The target is a heavy-metal-associated domain-containing protein from Streptosporangiaceae.

Target sequence: MITSTYVVQGMNCQHCVNSITETVGELSGVTGVLVDLPTGTMNVTSPSPVDADTIRQAVEEAGFQVA

Starting antibody Fv, with VH and VL each numbered sequentially: VH: EVQLVQSGAEVKKPGSSVKVSCKASGYTFTDHAMHWVRQAPGQGLEWIGEIDPENLTTNYNQKFKDRATLTVDKSTSTAYMELSSLRSEDTAVYYCAREFQEEWYWGAMDIWGQGTLVTVSS VL: DIQMTQSPSSVSASVGDRVTITCKASQGIRKHLAWYQQKPGKSPKLLIYAASILASGVPSRFSDSGSGTDFTLTISSLQPEDFATYFCQQSFGMSITFGGGTKVEIK

Predicted complex (target, then binder):
């Protein structure tokens, strides 16, 4: 299992976290999403690397941006 | 048994502020986000914002970000909405509403307060 | 913000009629749609969440279909207590937004 860390801008509430967790968690190969709201970080767990641009697009679908 | 009871109607002058209270009972106050929604006479519903009473994080409608302040008092299970720099177009019924808690769904409001009429007139 | 366009703004109907109300989101909201009923002088009441699930105590004549951007609330056989205003609501975006409402009136 690989964990990739992203900084997500604009997360200020649990609903923001919920939307990102849904859009990123549904991506092929993703087995876990853990968001730390105080630091604005998202850890994505997968058996193989997931394309960073795919992750970025999922975050943008939820209405946020990767730093 | 689950209830949200809001403070009474208010009449305010333009430029002033109003603070509406919403006392919760019959459930664990910190387990549910609290939303505030207003409805101008004869008009639809407008979301003002929400507060998570456990960690105190807030999320505001951008329209209200500079004028609205959401707070809670955990010891009294009471939520508050303060709106400043009032204008005549702020005349509305203001509702508090509890977020329905479901593991895979968020943002639906299952219990609403009775509403507080705020009238802004000179 | 995600805009919710609700139509029609009003409908006149008789008891027993099938009534449909549509709600369109300006972008995909997946299944994050709720419906509320509001009677004059009363607070809104949750009818449906997750674009398909009836809230506790809501009669089975209410249903929703749709996903993504286009959603439809159906009342299969209108009853006297169903004359009210109905609102859709999305919760997918950063901000919650409501449709403009549909008033269901006695014909």
């Amino acid at each position: 299992m690989i964990t990739s860390t992203y900084v997500v801008q604009g997360m200020n509430c649990q609903h923001c976290v919920n939307s990102i967790t849904e859009t990123v968690g549904e991506l092929s190969g993703v087995t876990g999403v853990l968001v730390d709201l105080p630091t604005g970080t998202m850890n994505v767990t997968s058996p193989s690397p997931v394309d960073a641009d795919t992750i970025r697009q999922a975050v943008e679908e939820a209405g946020f941006q990767v730093a | 048994e689950v209830q949200l009871v809001q403070s009474g109607a208010e009449v305010k002058k333009p430029g002033s502020s109003v603070k509406v209270s919403c006392k919760a009972s019959g459930y664990t106050f910190t387990d549910h986000a609290m939303h505030w929604v207003r409805q101008a006479p004869g008009q639809g519903l407008e979301w003002i914002g929400e507060i998570d009473p456990e960690n105190l994080t807030t999320n505001y409608n951008q329209k209200f970000k500079d004028r609205a302040t959401l707070t809670v008092d955990k010891s009294t299970s009471t939520a508050y909405m303060e709106l400043s720099s009032l204008r005549s177009e702020d005349t509305a019924v203001y509702y508090c509403a509890r977020e329905f808690q479901e593991e895979w769904y968020w943002g639906a409001m299952d219990i609403w307060g009775q509403g507080t009429l705020v009238t802004v007139s000179s | 913000d995600i805009q919710m366009t609700q139509s029609p703004s009003s409908v006149s109907a008789s008891v027993g009629d099938r009534v449909t109300i549509t709600c369109k989101a300006s972008q995909g909201i997946r299944k994050h749609l709720a419906w509320y009923q509001q009677k004059p002088g009363k607070s809104p009441k949750l009818l449906i969440y997750a674009a398909s699930i009836l809230a506790s105590g809501v009669p089975s004549r209410f249903s929703d279909s749709g996903s993504g951007t286009d959603f439809t609330l159906t009342i299969s056989s209108l009853q006297p207590e169903d004359f009210a205003t109905y609102f859709c609501q999305q919760s997918f975006g950063m901000s919650i937004t409501f449709g403009g409402g549909t008033k269901v009136e006695i014909k």

Every structure and every change in binding described here is a computed prediction, not a measurement.

## Variant 1: VL 92 and 94

In CDR-L3, VL Phe92 rests against target Thr23, Glu61 and Ala62, its backbone hydrogen-bonded to Ser19, while VL Met94 meets target Phe64. Does VL p.Phe92Trp/p.Met94Lys weaken binding?

No, it strengthens predicted binding, and this variant becomes the reference, the design on which further replacements are made. The tryptophan keeps the backbone bond and covers target Ser19, Glu22, Thr23 and Ala62, and the lysine lies against target Cys13 and Cys16. Either replacement could account for the gain.

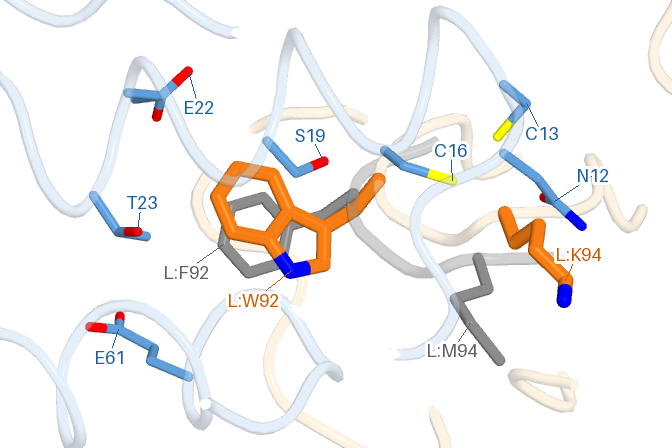
VL p.Phe92Trp/p.Met94Lys, with old side chains gray, new ones orange, and target residues, including Cys13, Cys16, Ser19 and Glu22, blue. The close-ups each come from a single predicted structure, whose polar contacts are dashed; the description keeps to bonds found in a majority of the models.

## Variant 2: VH 59 and VL 30

VH Asn59, in CDR-H2, touches target Cys13. VL Arg30, in CDR-L1, contacts target Thr23 and forms salt bridges with Glu22, Glu26 and Glu61. Frankly, is VH p.Asn59Asp/VL p.Arg30Asn bad news?

Yes, predicted binding suffers badly. No reliable bound structure emerges, but removing a positive charge from beside an acidic patch is a plausible cause.

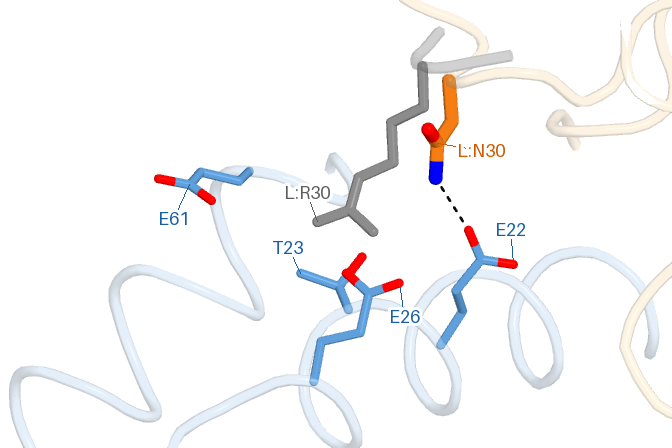
VL p.Arg30Asn with target Glu22, Thr23, Glu26 and Glu61.

## Variant 3: VH 59 and VL 30

Suppose the same residues, facing the target's Cys13 and its glutamates, turn hydrophobic. Is binding lower or higher after VH p.Asn59Val/VL p.Arg30Leu?

Much lower, by prediction, and again the binder cannot be placed with confidence. Leucine forms no salt bridges, which may leave the acidic patch without a partner.

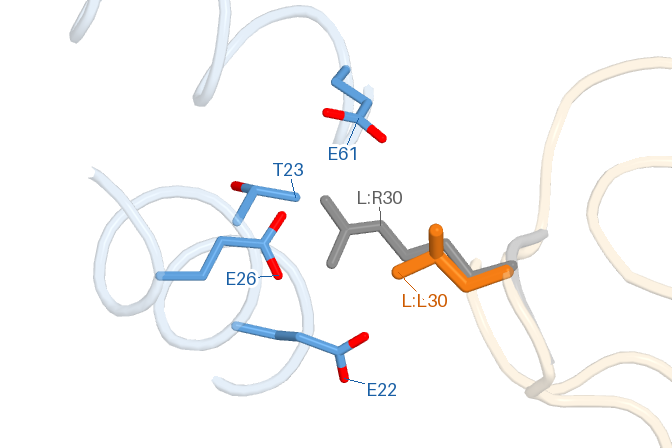
VL p.Arg30Leu, laid onto the reference pose, with target Glu22, Thr23, Glu26 and Glu61.

## Variant 4: VL 91 and 96

In CDR-L3, VL Ser91 grazes target His15, and VL Ile96 sits against it. Could VL p.Ser91Thr/p.Ile96Val cost the binder some grip?

No, the modelled grip stays about as before, and the reference is kept. Both new side chains only brush the histidine, suggesting that close packing by the isoleucine is dispensable.

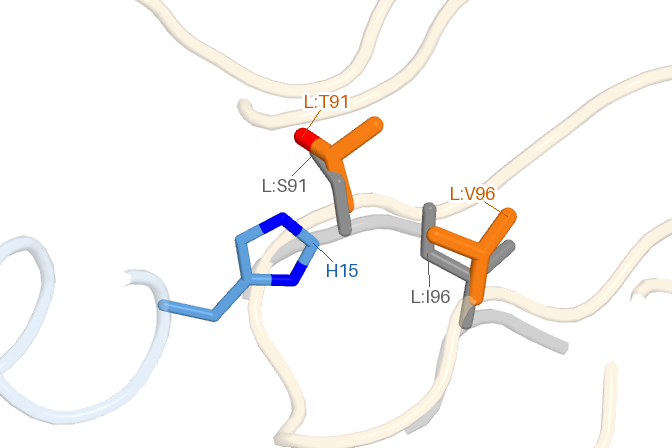
VL p.Ser91Thr/p.Ile96Val with target His15.

## Variant 5: VH 50 and VL 92

VH Glu50, in CDR-H2, hydrogen-bonds to target His15, while VL Trp92 covers target Ser19, Glu22, Thr23 and Ala62. True or false: VH p.Glu50Ser/VL p.Trp92Arg strengthens binding.

False; predicted binding gets weaker. The serine holds no steady contact. The new arginine forms salt bridges with target Glu22 and Glu26, but VL Arg30 loses its own with target Glu61. The added charge pairs apparently cannot make up for losing the histidine bond, the aromatic ring, or both.

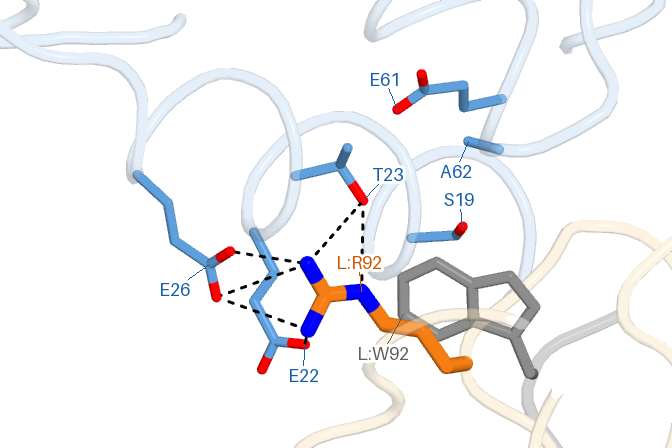
VL p.Trp92Arg with target Ser19, Glu22, Thr23, Glu26, Glu61 and Ala62.

## Variant 6: VL 30 and 91

Recall that VL Arg30 pairs with the target's glutamates and VL Ser91 skims target His15. Does VL p.Arg30Gly/p.Ser91Asn weaken binding?

Yes, it is predicted to. Glycine scarcely reaches target Glu22, and the lost salt bridges probably outweigh new bonds, such as that from the VL Asn91 backbone to target Asn18.

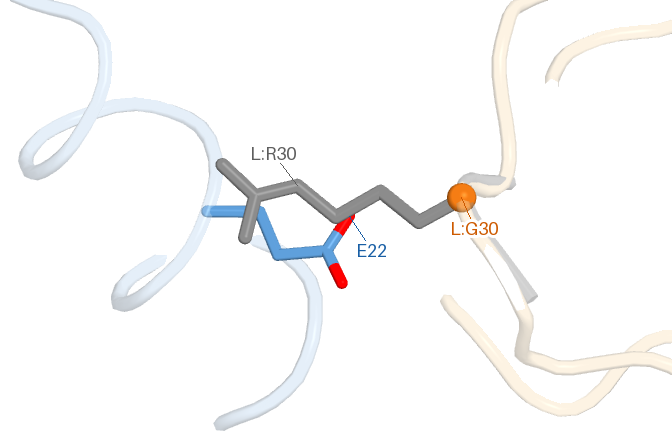
VL p.Arg30Gly with target Glu22, the reference laid onto the new pose.

## Variant 7: VH 50 and 59

VH Glu50 bonds to target His15, and VH Asn59 leans on target Cys13. Is VH p.Glu50Asp/p.Asn59Val bad news for binding?

No, the prediction is neutral, and the reference stands. Aspartate keeps the histidine bond, and valine touches both target residues, so a shorter acid seems to suffice. Since valine is tolerated here, the loss in variant 3 more likely comes from replacing VL Arg30.

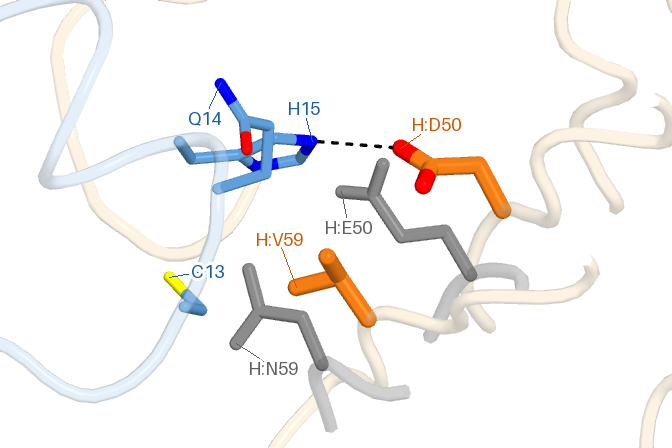
VH p.Glu50Asp/p.Asn59Val with target Cys13, Gln14 and His15.

## Variant 8: VH 59 and VL 30

Return to VH Asn59, beside target Cys13, and VL Arg30, at the acidic patch. Is binding lower or higher after VH p.Asn59Met/VL p.Arg30Tyr?

Far lower, as computed, with no trustworthy complex to inspect. Tyrosine offers bulk and a hydroxyl group, but presumably neither stands in for arginine's charge.

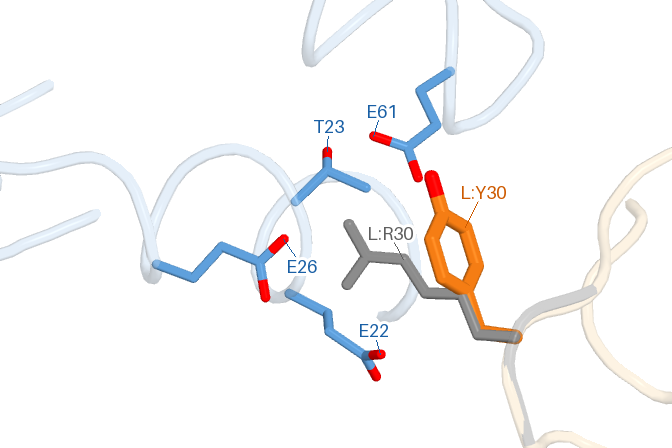
VL p.Arg30Tyr, laid onto the reference pose, with target Glu22, Thr23, Glu26 and Glu61.

## Variant 9: VH 50 and VL 91

Target His15 has a hydrogen bond with VH Glu50 and a glancing contact with VL Ser91. Could VH p.Glu50Asn/VL p.Ser91Gly cost some grip?

Yes, the predicted grip loosens. Both new residues hardly reach the histidine, although VH Glu99 now bonds to it. Set beside the serine and aspartate variants, this suggests that VH 50 needs a carboxylate.

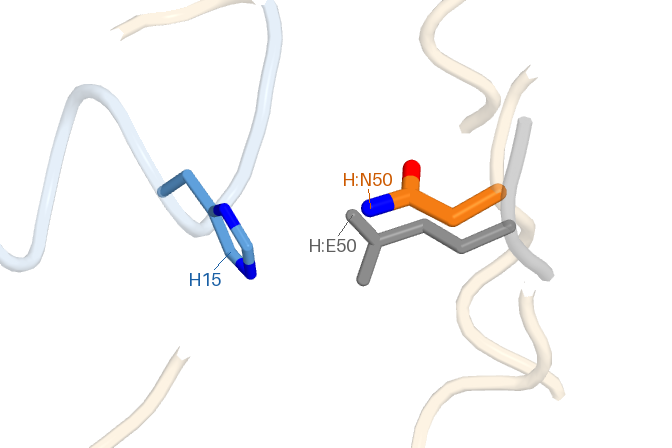
VH p.Glu50Asn with target His15.

## Variant 10: VH 59 and 106

VH Trp106, in CDR-H3, lies across target His15, Asn18 and Ser19, and VH Asn59 touches target Cys13. True or false: VH p.Asn59Lys/p.Trp106Gln strengthens binding.

False; computed binding falls steeply, and the bound arrangement is uncertain. Losing a broad ring against the target helix may be responsible, though the lysine could contribute.

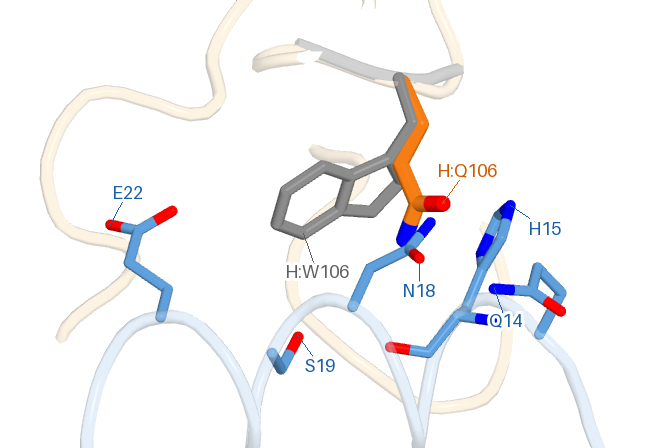
VH p.Trp106Gln, laid onto the reference pose, with target Gln14, His15, Asn18, Ser19 and Glu22.

## Variant 11: VH 57 and VL 92

VH Thr57, in CDR-H2, has no lasting target contact, whereas VL Trp92 spans target Ser19, Glu22, Thr23 and Ala62. Does VH p.Thr57Leu/VL p.Trp92Phe weaken binding?

No, predicted binding strengthens, and this becomes the reference. Leucine reaches target Asn12 and Leu37, and the neighbouring VH Thr58 backbone bonds to that asparagine. The restored phenylalanine keeps the tryptophan's contacts except target Glu22. Added packing by leucine is a likely explanation, although its effect is not isolated.

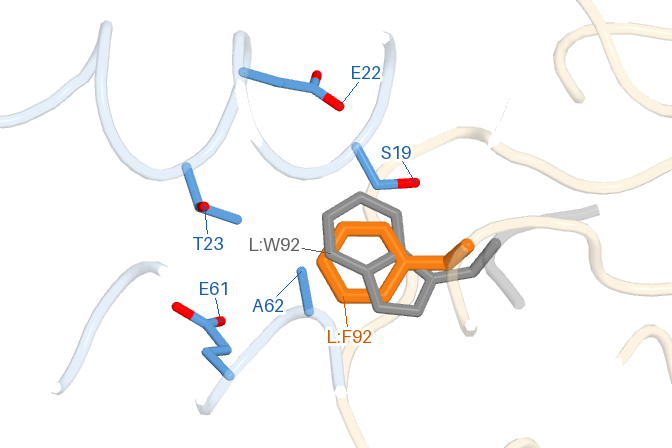
VL p.Trp92Phe with target Ser19, Glu22, Thr23, Glu61 and Ala62.

## Variant 12: VL 32 and 94

VL His32, in CDR-L1, touches target Asn18 and hydrogen-bonds to Ser19 and Glu22. VL Lys94 now bonds to target Asn12 and the Gly10 backbone while resting on Phe64. Honestly, is VL p.His32Arg/p.Lys94Gln bad news?

No, predicted binding is about level, so neither replacement is kept. Arginine pairs with target Glu22 and bonds to the Asn18 backbone, while glutamine retains only target Phe64. Gains and losses may cancel.

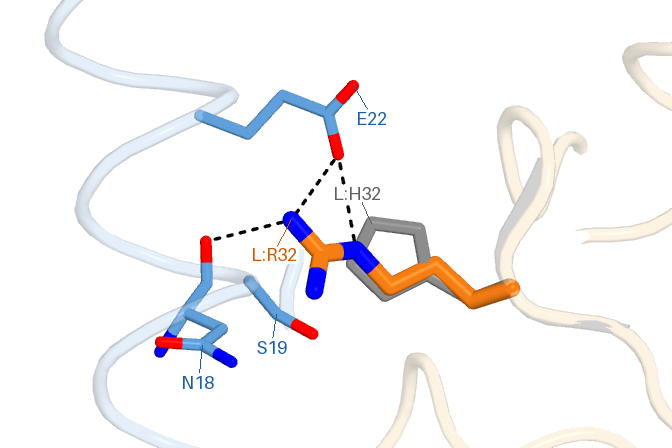
VL p.His32Arg with target Asn18, Ser19 and Glu22.

## Variant 13: VH 58 and 99

VH Thr58 bonds through its backbone to target Asn12, and VH Glu99, in CDR-H3, grazes target Gln14 and His15. Is binding lower or higher after VH p.Thr58Asn/p.Glu99Asp?

Neither; the prediction is essentially the same, and the reference stays. Asparagine keeps the backbone bond, and aspartate gives up only marginal contacts, which probably explains the indifference.

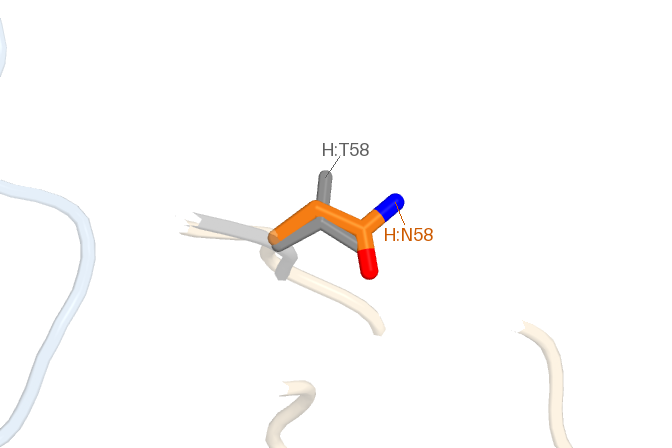
VH p.Thr58Asn, with no target residue near enough to be drawn.

## Variant 14: VH 50 and VL 92

VH Glu50 still holds target His15, and VL Phe92 covers target Ser19, Thr23 and Ala62. Could VH p.Glu50Ser/VL p.Phe92Ser cost the binder some grip?

Yes, the modelled grip loosens greatly, leaving no dependable structure. Variant 5 has the same VH serine and suffers less, hinting that bulk at VL 92 matters, although the references differ.

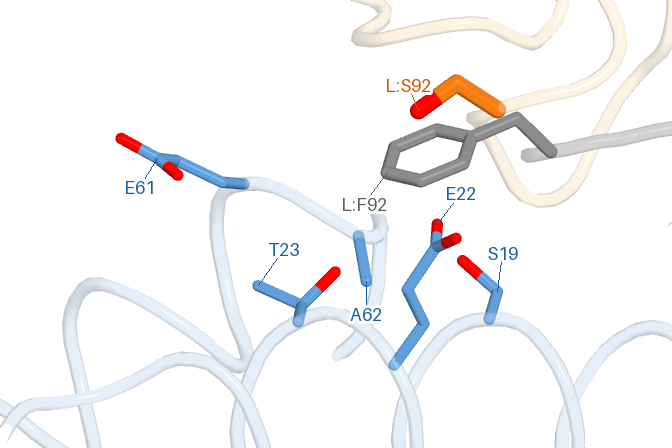
VL p.Phe92Ser with target Ser19, Glu22, Thr23, Glu61 and Ala62.

## Variant 15: VL 30 and 96

VL Arg30 now rests on target Glu22 and bridges Glu26 and Glu61, while VL Ile96 adjoins target His15. True or false: VL p.Arg30Lys/p.Ile96Arg strengthens binding.

False; predicted binding gets much weaker. Lysine pairs with target Glu22 and Glu26, and the new arginine hydrogen-bonds to target His15, so the contacts do not readily explain so large a drop. The missing bridge to target Glu61 and a bulky charge beside the histidine are both possible causes.

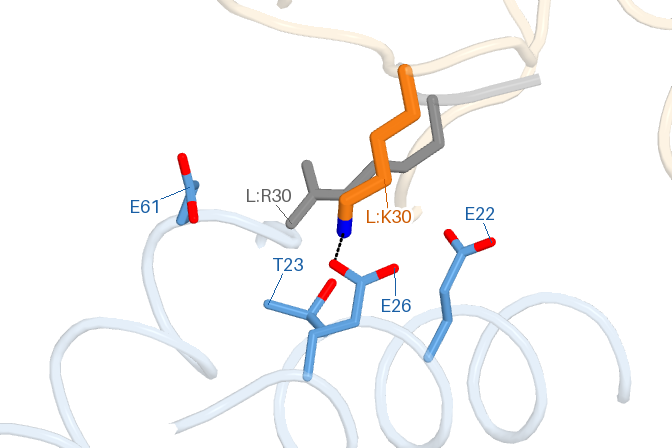
VL p.Arg30Lys with target Glu22, Thr23, Glu26 and Glu61.

## Variant 16: VH 106 and VL 91

VH Trp106 now covers target Gln14, His15 and Asn18, and the VL Ser91 backbone bonds to that histidine. Does VH p.Trp106Tyr/VL p.Ser91Tyr weaken binding?

No, computed binding looks unaffected, and the reference remains. VH Tyr106 still lies against target Gln14 and His15, while VL Tyr91 only skims target His15 and Ser19. Another aromatic ring appears adequate at VH 106.

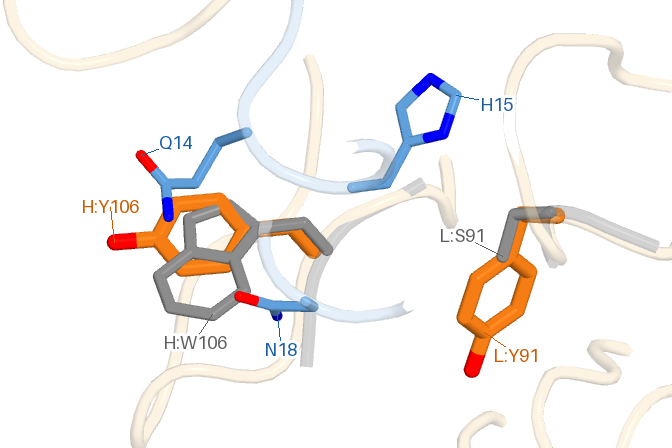
VH p.Trp106Tyr/VL p.Ser91Tyr with target Gln14, His15 and Asn18.

## Variant 17: VH 104 and 105

In CDR-H3, VH Trp104 and Tyr105 each make faint contact with target Asn18. Is VH p.Trp104Asp/p.Tyr105Ser bad news for binding?

No, good news: predicted binding rises, giving a new reference. Aspartate stays peripheral, but serine settles against target Gln14 and His15, bonding to the His15 backbone and, through its own backbone, to Asn18. VH Trp106 gives up target Gln14 and His15. Smaller residues may let the loop approach the helix, though the credit belongs to the pair.

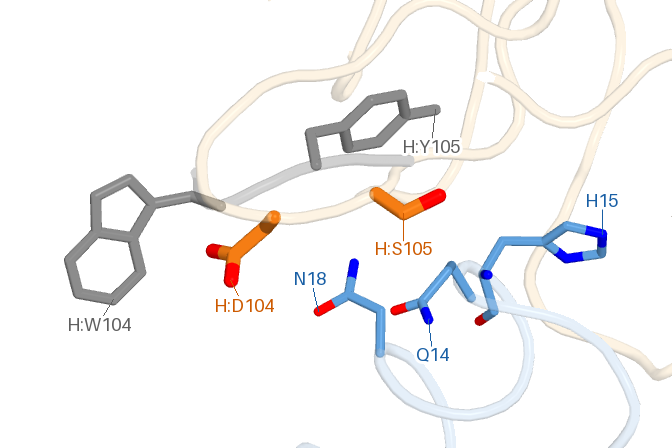
VH p.Trp104Asp/p.Tyr105Ser with target Gln14, His15 and Asn18.

## Variant 18: VH 105 and VL 92

VH Ser105 engages target Gln14, His15 and Asn18, while VL Phe92 covers target Ser19, Thr23, Glu61 and Ala62. Is binding lower or higher after VH p.Ser105Asp/VL p.Phe92Met?

Lower, by prediction. Aspartate keeps only target Gln14, methionine keeps only target Ser19, and VL Arg30 loses its bridge to target Glu61. Lost polar bonds and thinner packing could each contribute.

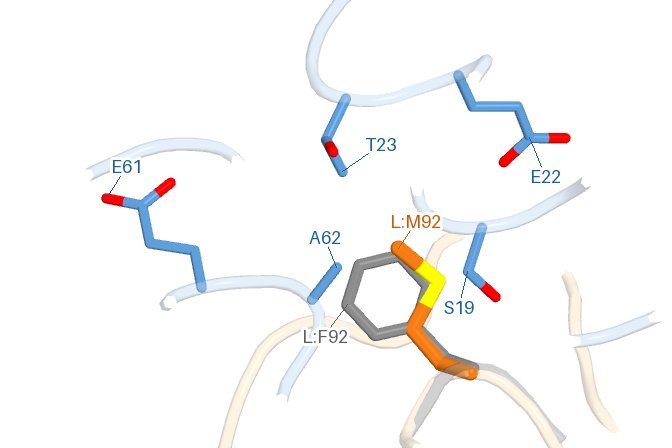
VL p.Phe92Met with target Ser19, Glu22, Thr23, Glu61 and Ala62.

## What this target wants

The best design is variant 17, with a confidently modelled interface and predicted binding far better than at the start. It carries VH p.Thr57Leu/p.Trp104Asp/p.Tyr105Ser and VL p.Met94Lys.

Final sequence: VH: EVQLVQSGAEVKKPGSSVKVSCKASGYTFTDHAMHWVRQAPGQGLEWIGEIDPENLLTNYNQKFKDRATLTVDKSTSTAYMELSSLRSEDTAVYYCAREFQEEDSWGAMDIWGQGTLVTVSS VL: DIQMTQSPSSVSASVGDRVTITCKASQGIRKHLAWYQQKPGKSPKLLIYAASILASGVPSRFSDSGSGTDFTLTISSLQPEDFATYFCQQSFGKSITFGGGTKVEIK

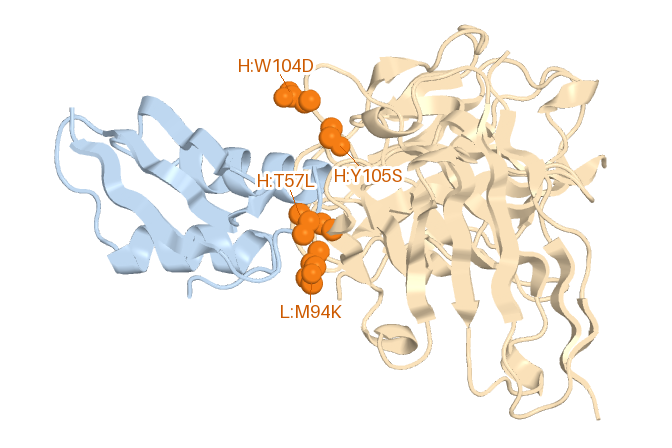
The whole final complex, target pale blue and binder pale orange, with side chains that differ from the start as orange spheres.

The predictions favor arginine at VL 30, facing target Glu22, Glu26 and Glu61, and an acid at VH 50 to hydrogen-bond to target His15. They favor aromatic rings at VL 92 (phenylalanine or tryptophan), against target Ser19, Thr23 and Ala62, and at VH 106 (tryptophan or tyrosine). Predicted gains also accompany leucine at VH 57, beside target Asn12 and Leu37, lysine at VL 94, and a small, hydrogen-bonding serine at VH 105 paired with aspartate at VH 104. VH 58 and 99 and VL 32 appear more forgiving.

The predictions argue against replacing VL Arg30, neutralizing VH 50, or removing the rings at VL 92 and VH 106, and they cast doubt on aspartate at VH 105 and arginine at VL 96. Because every variant changes two positions, the firmest preferences are those that recur with different partners: the arginine at VL 30, the acid at VH 50 and the ring at VL 92.